Student: The target is the DRBM domain-containing protein from Rhizoctonia solani: MAFSANPNDFVMRLNNMLQAQGRLADLSWRETNTAVIGPAHGPEWTIAALINGQEYGWGTHRTKQGARHEAARMTLRNLEMIDMVDE

The starting antibody Fv is: VH: EVQLVESGGGVVQPGRSLRLSCAASGFTFSKYVMHWVRQAPGKGLEWVAVINKSGTIAYYADSVKGRFTISRDNSKSTLYLQMNNLRAEDTAVYYCARARYTDRKGSGGIGDTLDYWGQGTLVTVSS VL: QSVLTQPPSVSAAPGQKVTISCSGSSSLSGNAIISWYQQLPGTAPKLLIYDNNKRRSGIPDRFSGSKSGTSATLGITGLQTGDEADYYCGTLIPSIITFVFGGGTKLTVL

Predicted starting complex, target first:
């Protein structure tokens, strides 16, 4: 199995971090697509990363992949604020 | 024994600045997320700010955002709160508090409680 | 408007039982972690209960916590005059890194 080392792949970094902590199974995603009326239109995705059912980060983007990457980036930052690893 | 000792409180006029300190001992300070919490006389607890272990990221209550800055010096085991443009509603006892590690599953946890508190330092903002 | 709502006061006689509620707003996750703090008159708060229902080391078992959805309860049995204090629930909101407290409940032991 090959692993990507891309530092900007926030979804992969989040998955790897939670897997190393034994918490990957606690991760889930809430996805919402909202039609946006206005000059720059088309569907807009809002995706939230949930850990044990609590929202840790969210992102909004015209693509599902983009929204998920933004949510993962925010989640990684917020885990640094509140996550205290034993040791 | 874990101890947190705040200092730097006093009486100041509106618009002035004050810097609070919190001296930590009895634990490895750099391994803990730290908070400031305040309590206006006769009122409840109000969370103020939090800073990560390295001191590089901080979050603030809306009531103080842009005026207060939380910081830390891990080499001195000291937490700080710089309070600028003070207002009468900032009058309170200010506590520093240590985040508690909470393990829900596996190794690691979340600092989602405040397990040790100092005794507080009083800041009075009045004309 | 308040994320966590507590009754302003409760009272009971020594030896009796009280419960103190902490109700989360609709915006609060049902999986939120609730902690409870005791503030004796003239003193700093201290942690009583963490992770919804776990007692801090040294807290007697007559203090208990429970949680169902966004509603949490602190139970105190065998009330003593020394239990007279303000009690706060608190929780961390991880998406915005904000810690919030309930408004506090004054316990009077008659």
């Amino acid at each position: 199995m090959a692993f990507s080392a891309n530092p900007n792949d926030f979804v992969m970094r989040l998955n790897n971090m939670l897997q190393a902590q034994g918490r990957l199974a606690d991760l889930s995603w809430r996805e919402t697509n909202t039609a946006v009326i206005g000059p720059a239109h088309g569907p807009e995705w809002t995706i939230a990363a949930l850990i044990n059912g609590q929202e840790y980060g969210w992102g909004t983007h015209r693509t599902k992949q983009g929204a998920r990457h933004e949510a993962a980036r925010m989640t990684l930052r917020n885990l640094e604020m509140i996550d205290m690893v034993d040791e | 024994e874990v101890q947190l000792v705040e200092s730097g409180g006093g009486v100041v006029q509106p618009g002035r600045s004050l810097r609070l300190s919190c001296a930590a001992s009895g634990f490895t300070f750099s391994k803990y997320v730290m908070h400031w919490v305040r309590q206006a006389p006769g009122k409840g607890l109000e969370w103020v700010a939090v800073i990560n272990k390295s001191g590089t990221i901080a979050y603030y209550a809306d009531s103080v955002k842009g005026r207060f800055t939380i910081s830390r010096d891990n080499s001195k085991s000291t937490l700080y709160l710089q309070m600028n443009n003070l207002r009468a509603e900032d009058t309170a006892v200010y506590y520093c508090a240590r985040a508690r590690y909470t393990d829900r599953k596996g190794s690691g946890g979340i600092g989602d409680t405040l397990d040790y508190w100092g005794q507080g330092t009083l800041v009075t903002v009045s004309s | 408007q308040s994320v966590l709502t507590q009754p302003p006061s409760v009272s009971a006689a020594p030896g009796q039982k009280v419960t103190i509620s902490c109700s989360g707003s609709s915006s609060l996750s049902g999986n939120a972690i609730i902690s409870w703090y005791q503030q004796l008159p003239g003193t700093a708060p201290k942690l009583l209960i963490y992770d919804n229902n776990k007692r801090r080391s040294g807290i007697p078992d007559r203090f208990s916590g429970s949680k169902s959805g966004t509603s949490a309860t602190l139970g105190i049995t065998g009330l003593q005059t020394g239990d007279e204090a303000d009690y706060y629930c608190g929780t961390l909101i991880p998406s915005i890194i904000t810690f919030v407290f309930g408004g506090g409940t004054k316990l009077t032991v008659l």

Tutor: Every structure and binding outcome here is predicted by computation, not measured.

Student: Numbering each chain sequentially, what does light-chain S95D do?

Tutor: Predicted affinity is far lower. Ser95, in CDR-L3, lies against the target's Glu55 and Tyr56, and its backbone hydrogen-bonds to Glu55 and Asn78. The variant has no reliable pose, but placing a negative charge beside Glu55 is a plausible problem.

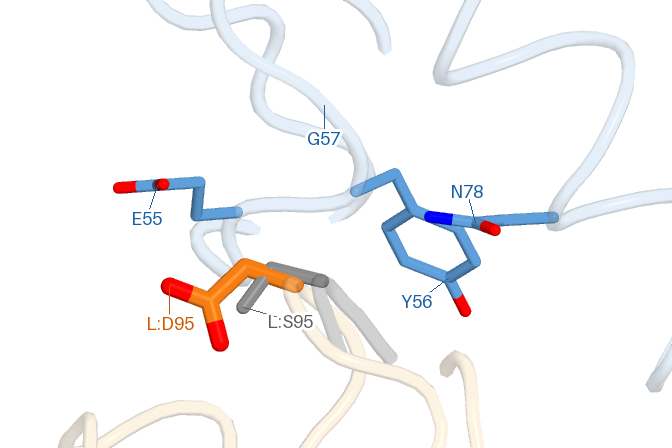
Light-chain S95D overlaid on the earlier pose, with the old side chain gray, the new one orange and the target's Glu55, Tyr56 and Asn78 blue. Only one of the repeated predictions is pictured each time, with dashes for its possible hydrogen bonds; the description keeps to bonds found in a majority of the models.

Student: What about heavy-chain K53P + light-chain I97R?

Tutor: The pair is expected to hurt badly. Lys53, in CDR-H2, only grazes the target, whereas Ile97, in CDR-L3, nestles against its Asn78, Met81 and Ile82. Arginine may suit that largely nonpolar patch poorly, and proline could distort its loop. The pose is uncertain, and neither change can be singled out.

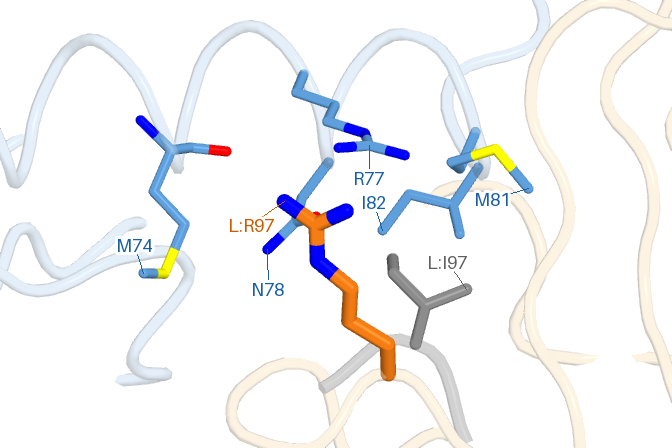
Light-chain I97R overlaid on the earlier pose, near the target's Asn78, Met81 and Ile82.

Student: And heavy-chain Y32R+Y101W?

Tutor: It is inferior by the score. Tyr32 in CDR-H1 and Tyr101 in CDR-H3 both rest on the target's Met84. Charge or extra bulk might disturb that packing, though the model cannot place the variant with confidence.

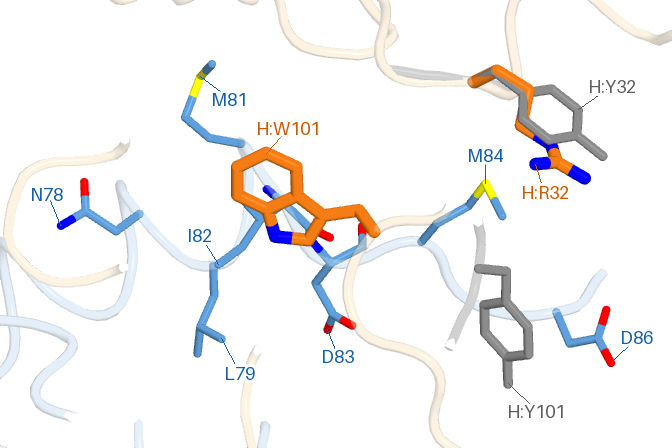
Heavy-chain Y32R+Y101W overlaid on the earlier pose, near the target's Asp83, Met84 and Asp86.

Student: How does light-chain P94L fare?

Tutor: It is computed to be unfavorable. Pro94 touches the target's Gln54 and Tyr56, and its backbone hydrogen-bonds to Asn78. No dependable pose emerges with leucine, perhaps because proline's rigid ring holds CDR-L3 in shape.

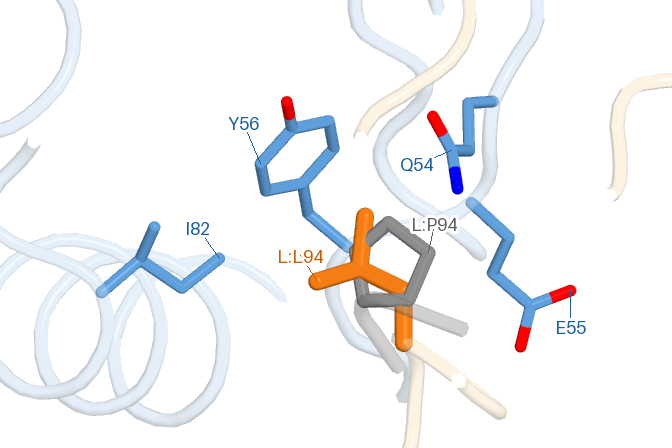
Light-chain P94L beside the target's Gln54, Glu55 and Tyr56.

Student: Heavy-chain V33Y?

Tutor: Predicted affinity is much lower, so the starting design remains the running best. Val33, in CDR-H1, just brushes the target's Met81. The variant's pose is unresolved, but there may be too little room for an aromatic ring.

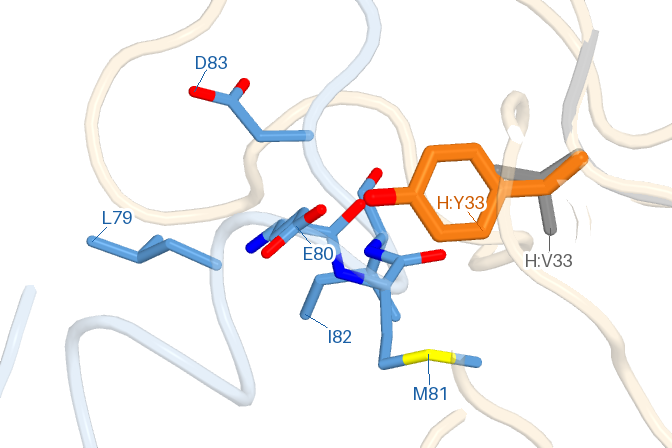
Heavy-chain V33Y overlaid on the earlier pose, near the target's Glu80, Met81 and Ile82.

Student: What happens with heavy-chain K53R+A99L?

Tutor: This is expected to help, and it becomes the running best. Both old residues made only glancing contact. Now Arg53 forms a salt bridge with the target's Asp83, and Leu99, in CDR-H3, meets its Ile82. Heavy-chain Val33 and Ile110 also settle against the target's Met81 and Tyr56, respectively. Charge pairing and added nonpolar packing could both contribute.

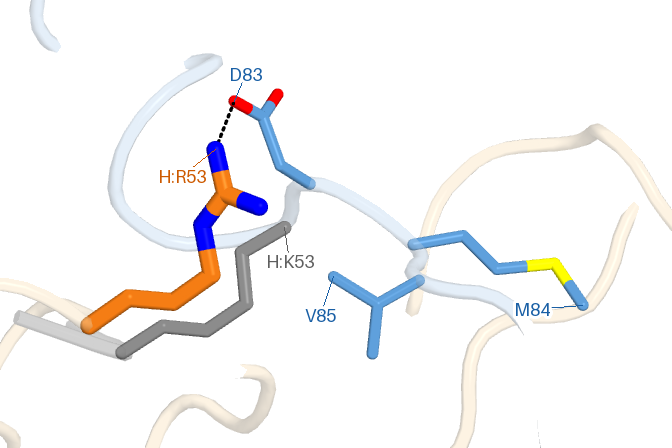
Heavy-chain K53R beside the target's Asp83, Met84 and Val85.

Student: On that background, what about light-chain I97V?

Tutor: It is superior by the score and is carried forward. Valine touches the target's Asn78 and Met81, just as isoleucine does in the preceding design. The smaller side chain may fit more comfortably, but the contacts do not explain the gain.

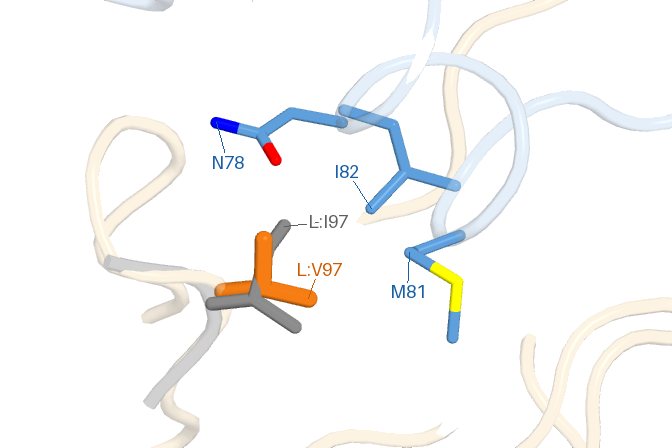
Light-chain I97V beside the target's Asn78, Met81 and Ile82.

Student: And heavy-chain I57L?

Tutor: Predicted affinity is about the same, so Ile57 stays. At this CDR-H2 position, leucine keeps contact with the target's Arg77 and Met81 but loses Glu80, while heavy-chain Tyr101 picks up the target's Asp86. Either nonpolar shape seems acceptable.

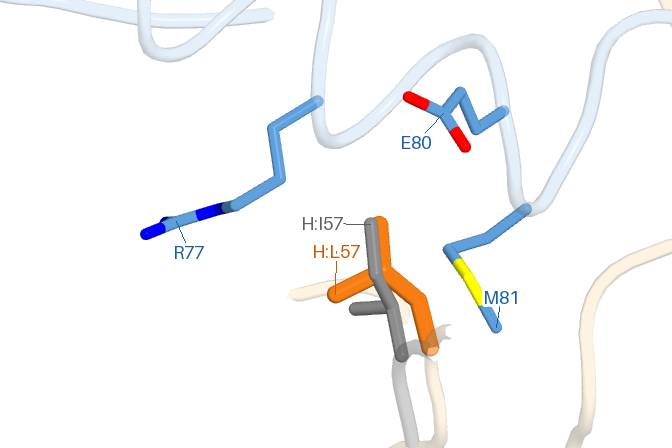
Heavy-chain I57L beside the target's Arg77, Glu80 and Met81.

Student: What does heavy-chain Y32Q do?

Tutor: It is computed to be roughly neutral and is not kept. In the running best, Tyr32 lies against the target's Met84 and Glu87 and hydrogen-bonds to the latter. Glutamine merely skims Val85, and heavy-chain Ile57 loses the target's Glu80. Those contacts appear dispensable.

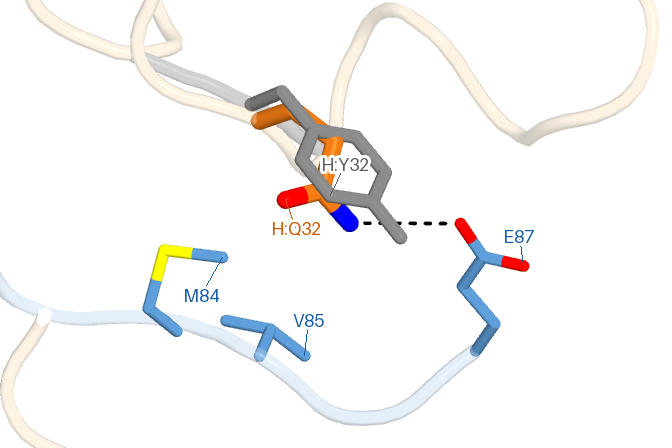
Heavy-chain Y32Q beside the target's Met84, Val85 and Glu87.

Student: How about heavy-chain R53I + light-chain S95V?

Tutor: Predicted affinity is far lower, and the antibody sits differently. Ile53 trades the salt bridge for packing against the target's Ile82 and Asp83 and a backbone hydrogen bond with Met81. Val95 loses serine's contacts with the target's Glu55, Tyr56 and Asn78, and only grazes Arg73 and Arg77. Either change could drive the shift.

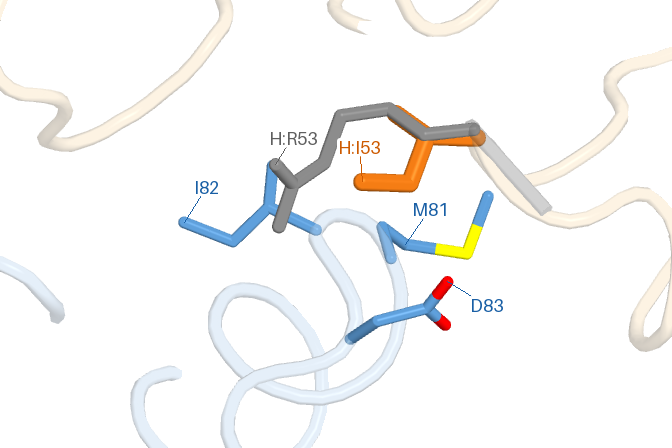
Heavy-chain R53I with the old binder overlaid on the new pose, near the target's Met81, Ile82 and Asp83.

Student: Heavy-chain A58G?

Tutor: It is level with the running best by the score, so Ala58 stays. Both residues lie at the fringe of the target's Met81, suggesting that this CDR-H2 methyl group adds little. Neighboring Ile57 loses the target's Glu80 without evident cost.

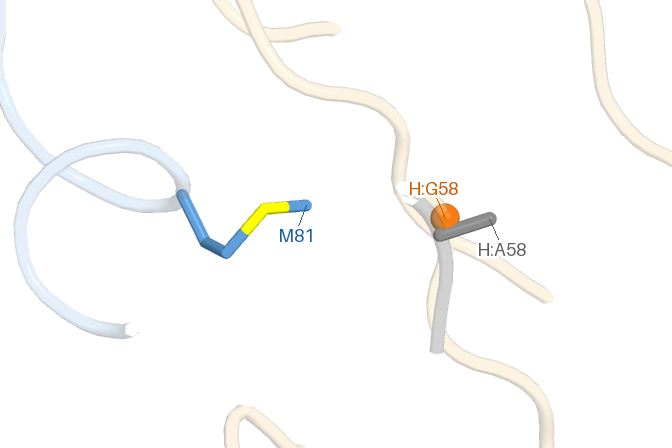
Heavy-chain A58G near the target's Met81.

Student: What about heavy-chain G111Y + light-chain P94Q?

Tutor: Together they are computed to be strongly unfavorable. Gly111, in CDR-H3, makes a backbone hydrogen bond with the target's Ile82, a close approach that tyrosine could obstruct. Glutamine removes the proline ring from the target's Gln54 and Tyr56. No trustworthy pose results, and the blame cannot be divided.

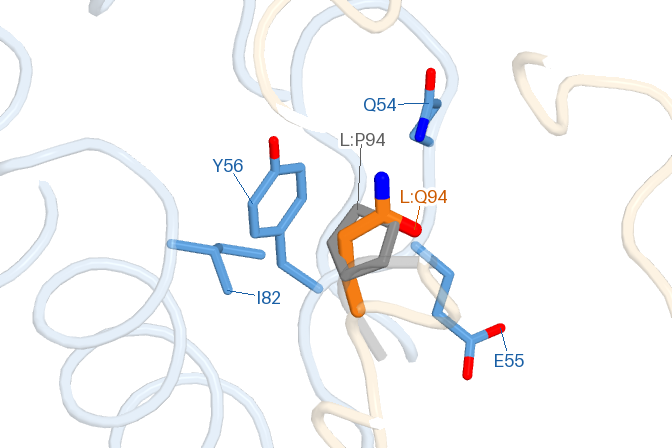
Light-chain P94Q beside the target's Gln54, Glu55 and Tyr56.

Student: And heavy-chain R53F + light-chain S95H?

Tutor: That is expected to hurt greatly, and the pose is unclear. Phenylalanine cannot form a salt bridge with the target's Asp83, and histidine may crowd the backbone pairing with its Glu55. Aspartate, valine and histidine are all larger than Ser95, which suggests tight space, though only aspartate appears as a lone change.

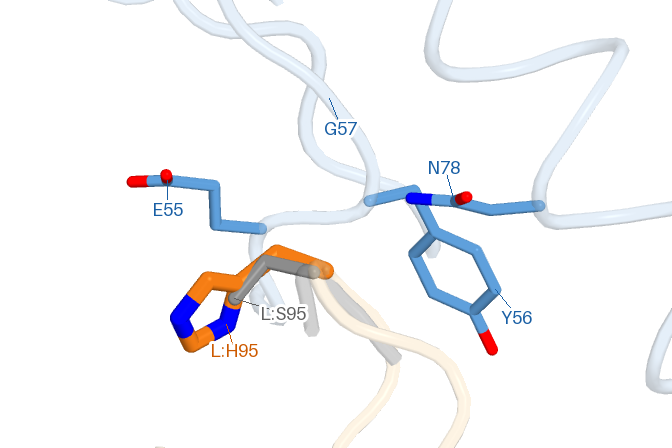
Light-chain S95H overlaid on the earlier pose, near the target's Glu55, Tyr56 and Asn78.

Student: How does heavy-chain L99A+S107Q compare?

Tutor: It is far inferior by the score. Leu99 rests on the target's Ile82 and Met84, while Ser107, also in CDR-H3, brushes its Ala20 and Gln21. Neither replacement keeps a stable contact. Heavy-chain Val33, Gly109 and Ile110 also lose their hold on the target's Met81, Met84 and Arg23, respectively. Leucine may brace the loop, but glutamine could also be responsible.

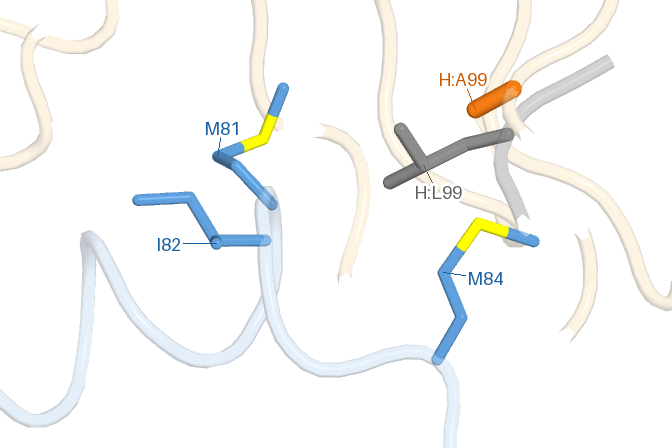
Heavy-chain L99A near the target's Met81, Ile82 and Met84.

Student: What does heavy-chain D103R do?

Tutor: Predicted affinity is higher, and the change is kept. Asp103, in CDR-H3, forms a salt bridge with the target's Arg23, whereas arginine pairs with its Asp86. Heavy-chain Tyr101 gains contact with the target's Asp83, and Leu99 loses Ile82. A positive charge may better suit the target's acidic tail.

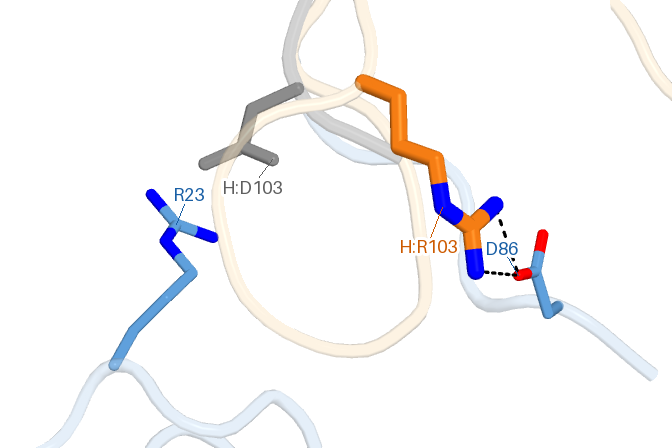
Heavy-chain D103R with the target's Arg23 and Asp86.

Student: Which design comes out best overall?

Tutor: The one combining heavy-chain K53R+A99L+D103R with light-chain I97V. Its predicted affinity is far higher than the start's, though the modelled interface is only moderately confident.

Its sequence is: VH: EVQLVESGGGVVQPGRSLRLSCAASGFTFSKYVMHWVRQAPGKGLEWVAVINRSGTIAYYADSVKGRFTISRDNSKSTLYLQMNNLRAEDTAVYYCARLRYTRRKGSGGIGDTLDYWGQGTLVTVSS VL: QSVLTQPPSVSAAPGQKVTISCSGSSSLSGNAIISWYQQLPGTAPKLLIYDNNKRRSGIPDRFSGSKSGTSATLGITGLQTGDEADYYCGTLIPSIVTFVFGGGTKLTVL

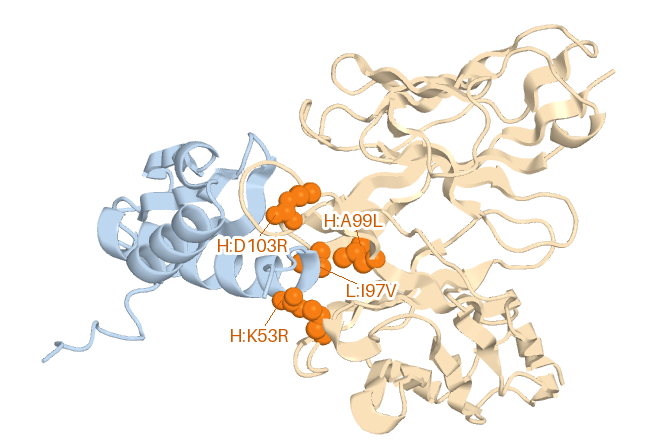
The final complex, with the target pale blue, the binder pale orange and side chains that differ from the start as orange spheres.

Student: So what does this target want from a binder?

Tutor: The predictions favor nonpolar cover for the target's helical Met81 and Ile82, supplied by heavy-chain Val33, Val50 and Ile57 and light-chain Leu92 and Val97. Polar partners surround that patch: heavy-chain Asn52 hydrogen-bonds to the target's Glu80, and Tyr59 to its Arg77 and Asn78.

Along the target's strand from Gln54 to Tyr56, they favor rigid Pro94 and small Ser95 on the light chain. Heavy-chain Gly109 and Gly111 pair with the target's backbone at Met84 and Ile82, so small residues seem appropriate there too.

Toward the acidic tail, they favor arginine at heavy-chain 103. Heavy-chain Arg53 and Leu99 are favored as a pair, although neither is a prominent contact in the final model. Heavy-chain 32, 57 and 58 tolerate glutamine, leucine and glycine, respectively, without gain.

The clearest things to avoid are tyrosine at heavy-chain 33, aspartate at light-chain 95 and leucine at light-chain 94. On evidence from paired changes alone, the predictions also discourage bulk at heavy-chain 111 and positive charge at light-chain 97.